The surface this nanobody comes to cover is made mostly of loops, with parts of helices and a little strand, and it mixes hydrophobic side chains with polar and charged ones. It belongs to a siroheme decarboxylase AsnC-like ligand binding domain-containing protein from an unclassified Candidatus Accumulibacter.

The target sequence, possibly one domain of the protein: MGGAFVLAAMAVPESDWLRVRAIVDSLPEVAHNYRRESDRNSAFNMWFVLATESAAGIAAAIGRIEERSGLPVFAFPKLREYFVEMKLAVRT

The starting nanobody: QVQLQESGGGLVQAGGSLRLSCAASGNTSSINKTGWYRQAPGKEREFVAGIGDVRTFYADSVKGRFTISRDNAKNTVYLQMNSLKPEDTAVYYCAAFGADYPGLYWGQGTQVTVSS

Here is the predicted structure of the unmutated complex.
């Protein structure tokens, strides 16, 4: 697996949780699907990594999840840049 | 940084209409999706509607009554709310999600109150 990695998040109502988790887990592109408790100002409670051989595969996977779930997927396409930004913030 | 300003909330009778606006400023080119959430007293914040480059999204409870739209020239997203019901009463929040760092930007919220 070389190519594209994307950190993704969704704000999933509790009544839809099992249905949406099954949709997301059904995709072979999905890795590391985990739940985080949302805080007072954040709605994101479902997090997963999309990993494919290309950026086009990432967009296709996002589209399938959105179409099947009816909920938006929020994507952060540069996982390496995400980690670099976290390291810089910690140093300050 | 992205700043969001909601407007258009208020008091309306059941069956009425309101149009909410969410004006974005700052680094708006980094926004991936914009959406509306709402929170009634004692309830969790829930998704209402969203708009991205390809799709619009609606919660089942508002489909056919609410319409989300975007004016890119004004960096503004609208929520047209028709056939309002008392159960639509909530603080409505605009949210924008950037593609750079996992985080979100929220507006301060605008109160919508629907009386019977």
């Amino acid at each position: 697996m070389g190519g594209a990695f994307v950190l993704a998040a969704m704000a999933v109502p509790e009544s839809d949780w099992l249905r949406v988790r099954a949709i997301v887990d059904s995709l072979p592109e999905v890795a590391h699907n985990y739940r985080r408790e949302s805080d007072r100002n954040s709605a994101f409670n479902m997090w997963f990594v999309l990993a494919t051989e290309s950026a086009a595969g990432i967009a296709a996977a996002i589209g399938r999840i959105e179409e099947r779930s009816g909920l938006p997927v929020f994507a952060f396409p540069k996982l390496r840049e995400y980690f670099v930004e976290m390291k810089l913030a910690v140093r300050t | 940084q992205v700043q969001l300003q909601e407007s258009g909330g208020g008091l309306v009778q059941a069956g009425g209409s309101l149009r909410l606006s969410c004006a974005a400023s700052g680094n708006t080119s980094s926004i991936n999706k914009t959406g509306w959430y709402r929170q009634a007293p004692g309830k969790e914040r829930e998704f209402v509607a969203g708009i991205g480059d390809v799709r619009t999204f609606y919660a089942d409870s508002v489909k056919g009554r609410f319409t989300i739209s975007r004016d890119n020239a004004k960096n503004t997203v609208y929520l047209q709310m028709n056939s309002l019901k008392p159960e639509d009463t909530a603080v409505y929040y605009c949210a924008a999600f950037g593609a750079d760092y996992p985080g979100l930007y929220w507006g301060q919220g605008t109160q919508v109150t629907v009386s019977s």

Nothing here is measured: the structures are predicted, and each outcome comes from comparing computed interfaces. Numbering runs sequentially along each chain, following no antibody scheme. Each round makes one swap in the reference, the best binder so far.

## Round 1: K33H

K33H alters CDR1, where the lysine has no assignable contacts because the starting binder cannot be placed reliably. Computed binding goes down. The variant is just as hard to place, leaving no structural explanation.

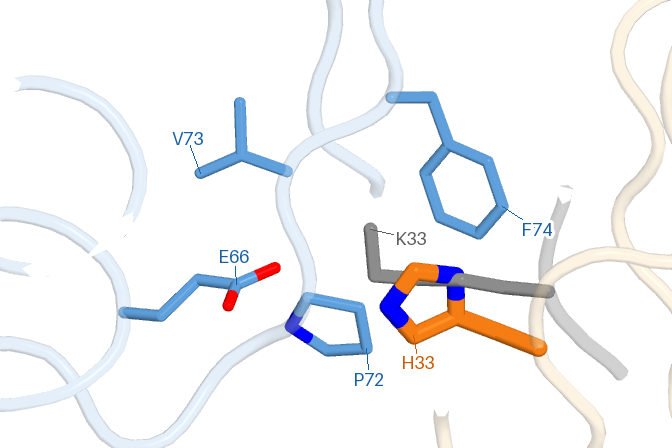
K33H near target E66, P72, V73 and F74, with the old side chain gray, the new one orange and target residues blue. In every panel, a dashed line is a polar contact in that particular model; only those that persist from model to model count as bonds in the text.

## Round 2: L104F

In CDR3, L104F enlarges a leucine whose partners are likewise unknown. Predicted affinity stays about level. The phenylalanine does settle against target S42 and F44, but the swap is not kept.

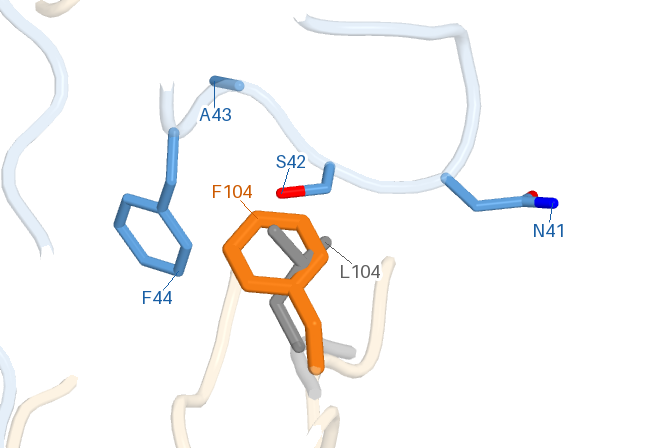
L104F beside target N41, S42, A43 and F44.

## Round 3: L104I

L104I exchanges the same unplaced leucine for its beta-branched isomer. Computed binding is essentially unchanged, and the binder's position remains uncertain.

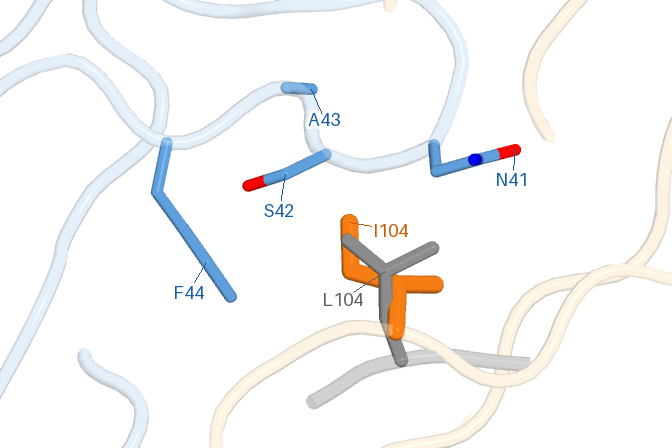
L104I beside target N41, S42, A43 and F44.

## Round 4: Y101S

Y101S strips the ring from a CDR3 tyrosine with no established contacts. There is neither a predicted gain nor a loss. With neither version docked convincingly, this says little about the ring's role.

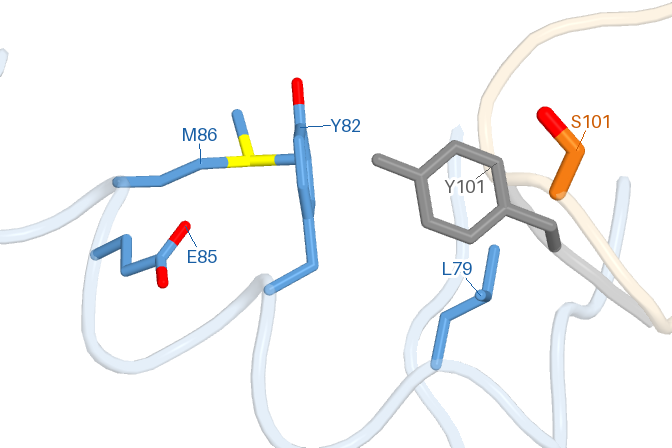
Y101S with target L79, Y82, E85 and M86.

## Round 5: F97G

F97G removes a whole side chain from CDR3, again with no known partners. The swap is predicted to improve binding and enters the reference. The binder now takes up a defined position, with G97 just grazing target F74. Since glycine offers so little itself, the phenylalanine was probably obstructing the approach or the loop's shape.

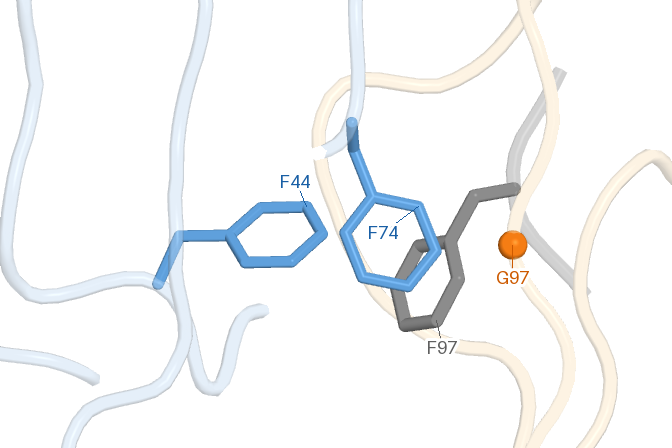
F97G with target F44 and F74.

## Round 6: G97N

G97N puts a small polar side chain where glycine grazes target F74. Predicted affinity decreases. Yet the asparagine rests on F74 and hydrogen-bonds to the backbone of target A75, while binder A99 meets target P77 and K78, bonding to the latter backbone to backbone. These additions do not explain the loss; perhaps the loop needs glycine's small size or flexibility.

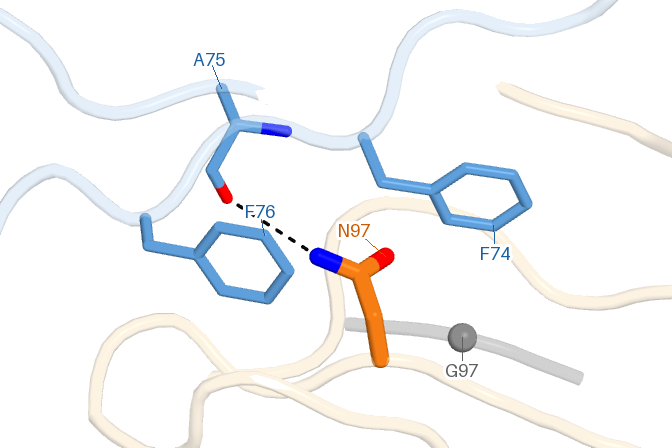
G97N with target F74, A75 and F76.

## Round 7: P102F

P102F replaces a CDR3 proline that lies against target W47 and L79 and hydrogen-bonds through its backbone to target S42. Computed binding holds about steady, so proline stays. The phenylalanine contacts target L7, W47 and F76, apparently trading one hydrophobic fit for a comparable one.

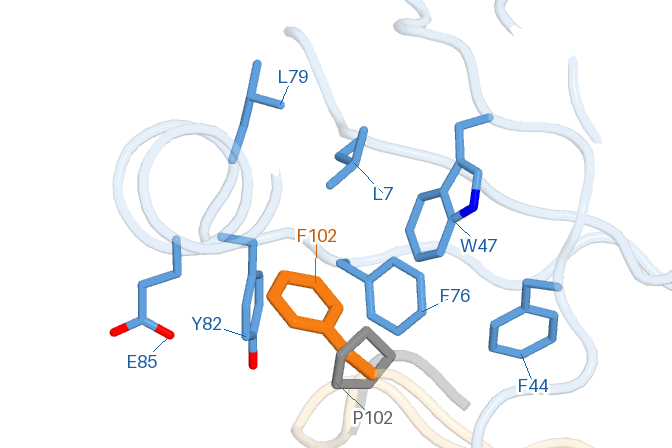
P102F among target L7, F44, W47, F76, L79, Y82 and E85.

## Round 8: K33L

K33L changes a lysine that now forms a salt bridge with target E66, hydrogen-bonds to the backbone of V73 and lies along P72 and F74. The predicted loss is large, and the binder no longer docks reliably. Leucine cannot supply those polar interactions. Histidine, shorter and mostly neutral, also fell short, suggesting that reach and charge both matter.

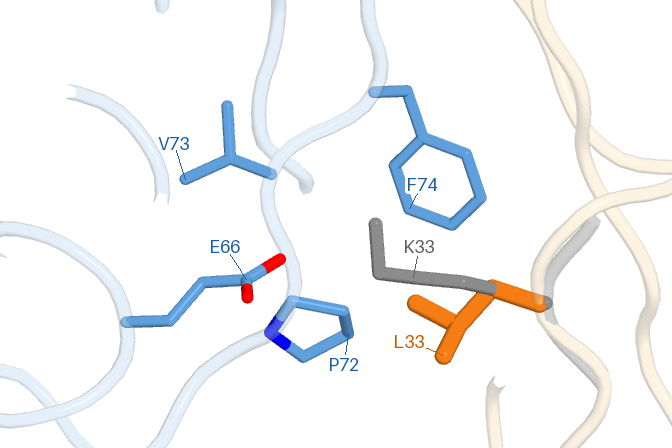
K33L, with the variant laid onto the earlier design's pose, near target E66, P72, V73 and F74.

## Round 9: R55Q

R55Q neutralizes a CDR2 arginine that also pairs with target E66. Computed binding goes down. Glutamine only brushes E66, and although binder W106 picks up target A43, that seems a poor return for the salt bridge.

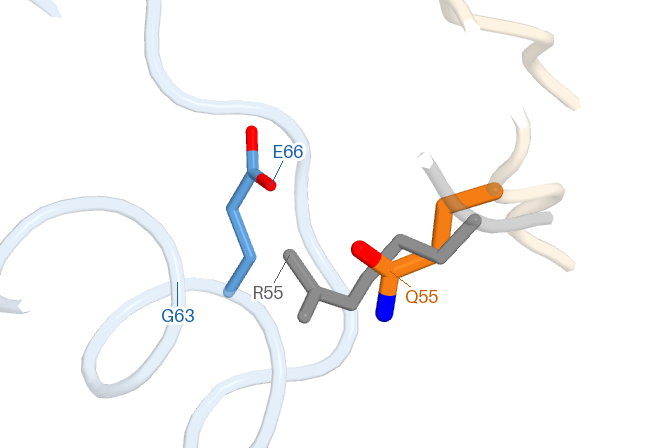
R55Q with target G63 and E66.

## Round 10: G103N

G103N adds an amide where a CDR3 glycine skims target N41, S42 and F44. Predicted affinity increases, and the swap joins F97G in the reference. The asparagine makes only light contact with target A43 and F44, while binder R55 gains a salt bridge to target E67. The benefit may be indirect, through how the binder sits.

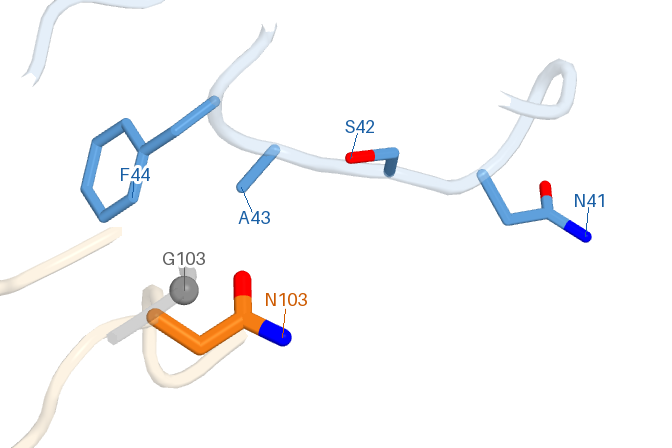
G103N beside target N41, S42, A43 and F44.

## Round 11: P102L

P102L replaces the proline, which in this reference nestles against target F76, L79 and Y82. The swap is predicted to impair binding. Leucine keeps those partners and adds target W47, but binder R55 loses its bridge to target E67. Since phenylalanine was tolerated in the earlier reference, a ring may suit this patch better than a flexible, branched chain.

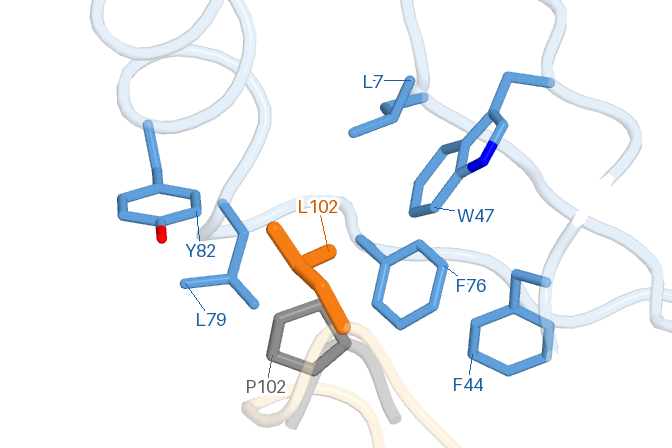
P102L among target L7, F44, W47, F76, L79 and Y82.

## Round 12: D100W

D100W puts a bulky aromatic in place of a CDR3 aspartate that hardly reaches target L79. Computed binding goes down sharply. The tryptophan finds no consistent partner, and the bridge from binder R55 to target E67 disappears. The aspartate's contacts cannot account for so large an effect; it may support the loop's conformation, or tryptophan may simply not fit.

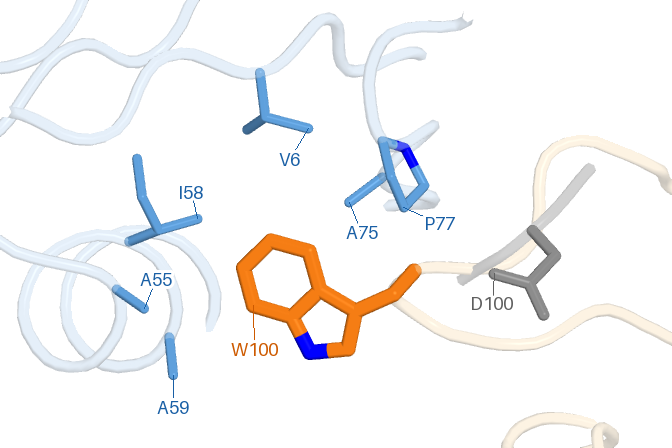
D100W, with the old binder laid onto the new pose, near target V6, A55, I58, A59, A75 and P77.

## Round 13: L104F

L104F returns, now with the leucine seated against target A43, F44 and F74. This time there is a predicted loss. Phenylalanine retains those neighbors and reaches target A11, so the contacts offer no clear cause. The ring may fit less comfortably, a cost the poorly docked starting binder might have hidden.

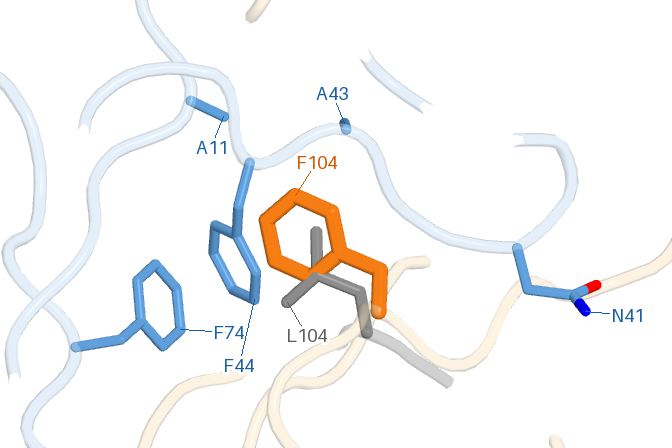
L104F with target A11, N41, A43, F44 and F74.

## Round 14: R55S

R55S shortens the arginine, which leans on target E66 and forms salt bridges with it and E67. Predicted affinity decreases. Serine keeps only a glancing contact with E66 and, like glutamine, presumably suffers for lacking a charge to match this acidic helix.

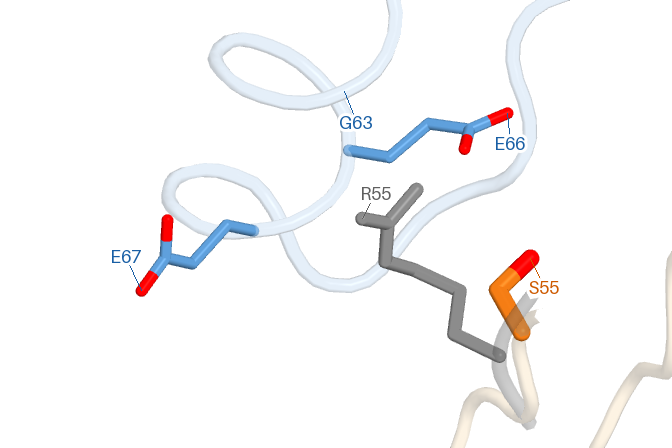
R55S with target G63, E66 and E67.

## Round 15: G98T

G98T adds a branched side chain to a CDR3 glycine at the fringe of target F76. Computed binding scarcely moves, and glycine is retained. Threonine touches F76 just as lightly. Binder R55 loses target E67 here without evident cost, which argues against that bridge alone explaining earlier outcomes.

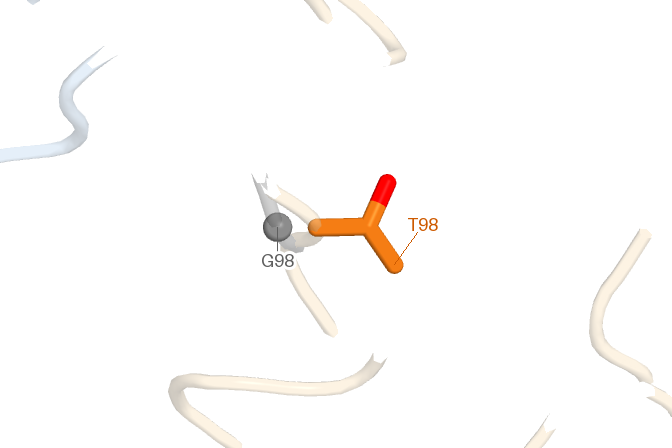
G98T, with no target residue close enough to be drawn.

## Round 16: L104A

L104A trims the leucine lying against target A43, F44 and F74 to a methyl group. A large predicted loss follows. Alanine holds only F44, and the binder shifts: its Y37 and W106 meet target A11 and A43 respectively, while its R55 and P102 lose their packing against target E66 and F76. Leucine's bulk probably keeps the wider interface in register.

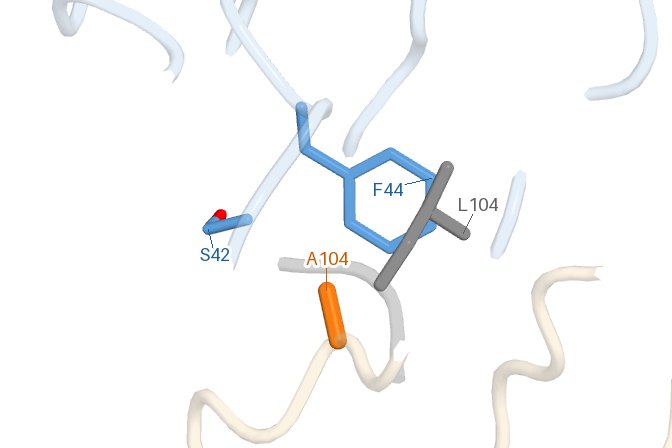
L104A, with the old binder laid onto the new pose, near target S42 and F44.

## Round 17: G97L

G97L places a hydrophobic side chain where glycine sits at the edge of target F74. Predicted affinity decreases steeply, and the binder loses its defined placement. With phenylalanine, asparagine and leucine all behind glycine, this position likely has little room for a side chain.

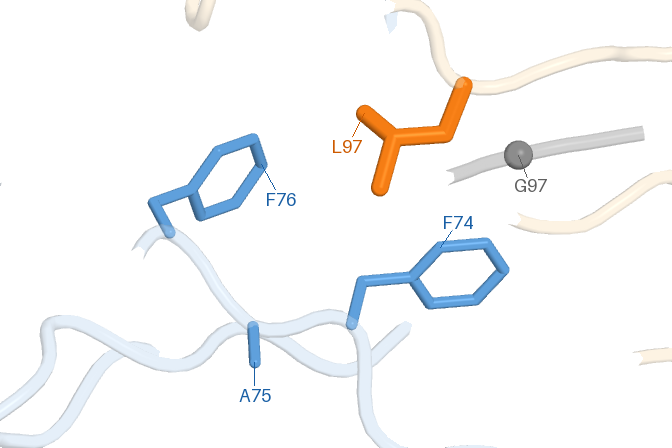
G97L with target F74, A75 and F76.

## Round 18: F57L

F57L shrinks a CDR2 residue that covers target E66, L71 and P72. Computed binding goes up, and the swap is carried forward. Leucine keeps E66 and P72, while the binder's framework E44 now rests on target P13 and hydrogen-bonds to S15 and the E14 backbone. Binder K33 lets go of target P72, and binder R55 gives up its packing on target E66 and its bridge to E67. The smaller side chain may let the nanobody settle so that its framework engages.

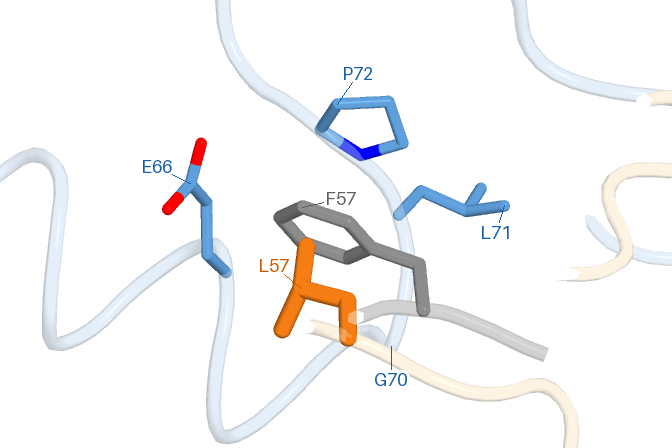
F57L with target E66, G70, L71 and P72.

## Round 19: R55L

R55L substitutes a nonpolar residue for the arginine, still paired with target E66. The swap is predicted to impair binding severely. Leucine merely skirts target G63, E66 and E67, though binder L57 gains target L71. The missing charge is again the likely cause, perhaps aggravated by a greasy group beside carboxylates.

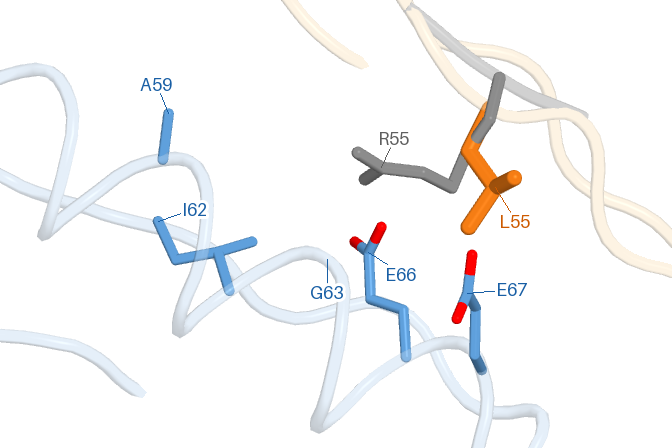
R55L with target A59, I62, G63, E66 and E67.

## What the target wants

The best design overall carries F57L, F97G and G103N: QVQLQESGGGLVQAGGSLRLSCAASGNTSSINKTGWYRQAPGKEREFVAGIGDVRTLYADSVKGRFTISRDNAKNTVYLQMNSLKPEDTAVYYCAAGGADYPNLYWGQGTQVTVSS

Its computed binding is far above that of the start, and its predicted interface is moderately confident.

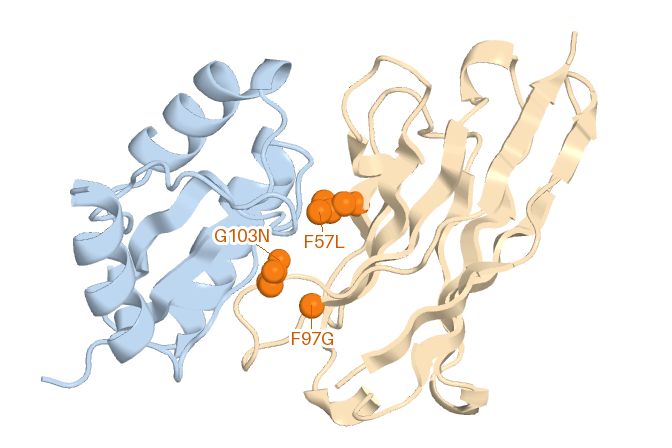
The whole final complex, with the target pale blue, the binder pale orange and side chains that differ from the start as orange spheres.

The predictions favor long, positively charged side chains facing target E66. Binder K33 and R55 both pair with it, and K33 also engages the backbone of target V73 and the side chain of F74. Every replacement tried at either position brings a predicted loss, whereas the bridge to target E67 looks dispensable.

On the hydrophobic surface, the predictions favor fit over sheer size. Binder L104 suits target A43, F44 and F74 better than phenylalanine and far better than alanine. Binder P102 covers target W47, F76, L79 and Y82; phenylalanine is tolerated there in an earlier reference, but leucine is disfavored. Leucine is preferred to phenylalanine at binder position 57, where it shares target P72 with the framework's F47.

Polar groups complete the modelled interface. In the final complex, binder N103 rests on target S42 and hydrogen-bonds to the A43 backbone, while binder E44, never itself varied, engages target P13, E14 and S15. Within CDR3, the predictions favor glycine at 97 and argue against tryptophan in place of D100, even though the residues at both positions make almost no contact with the target.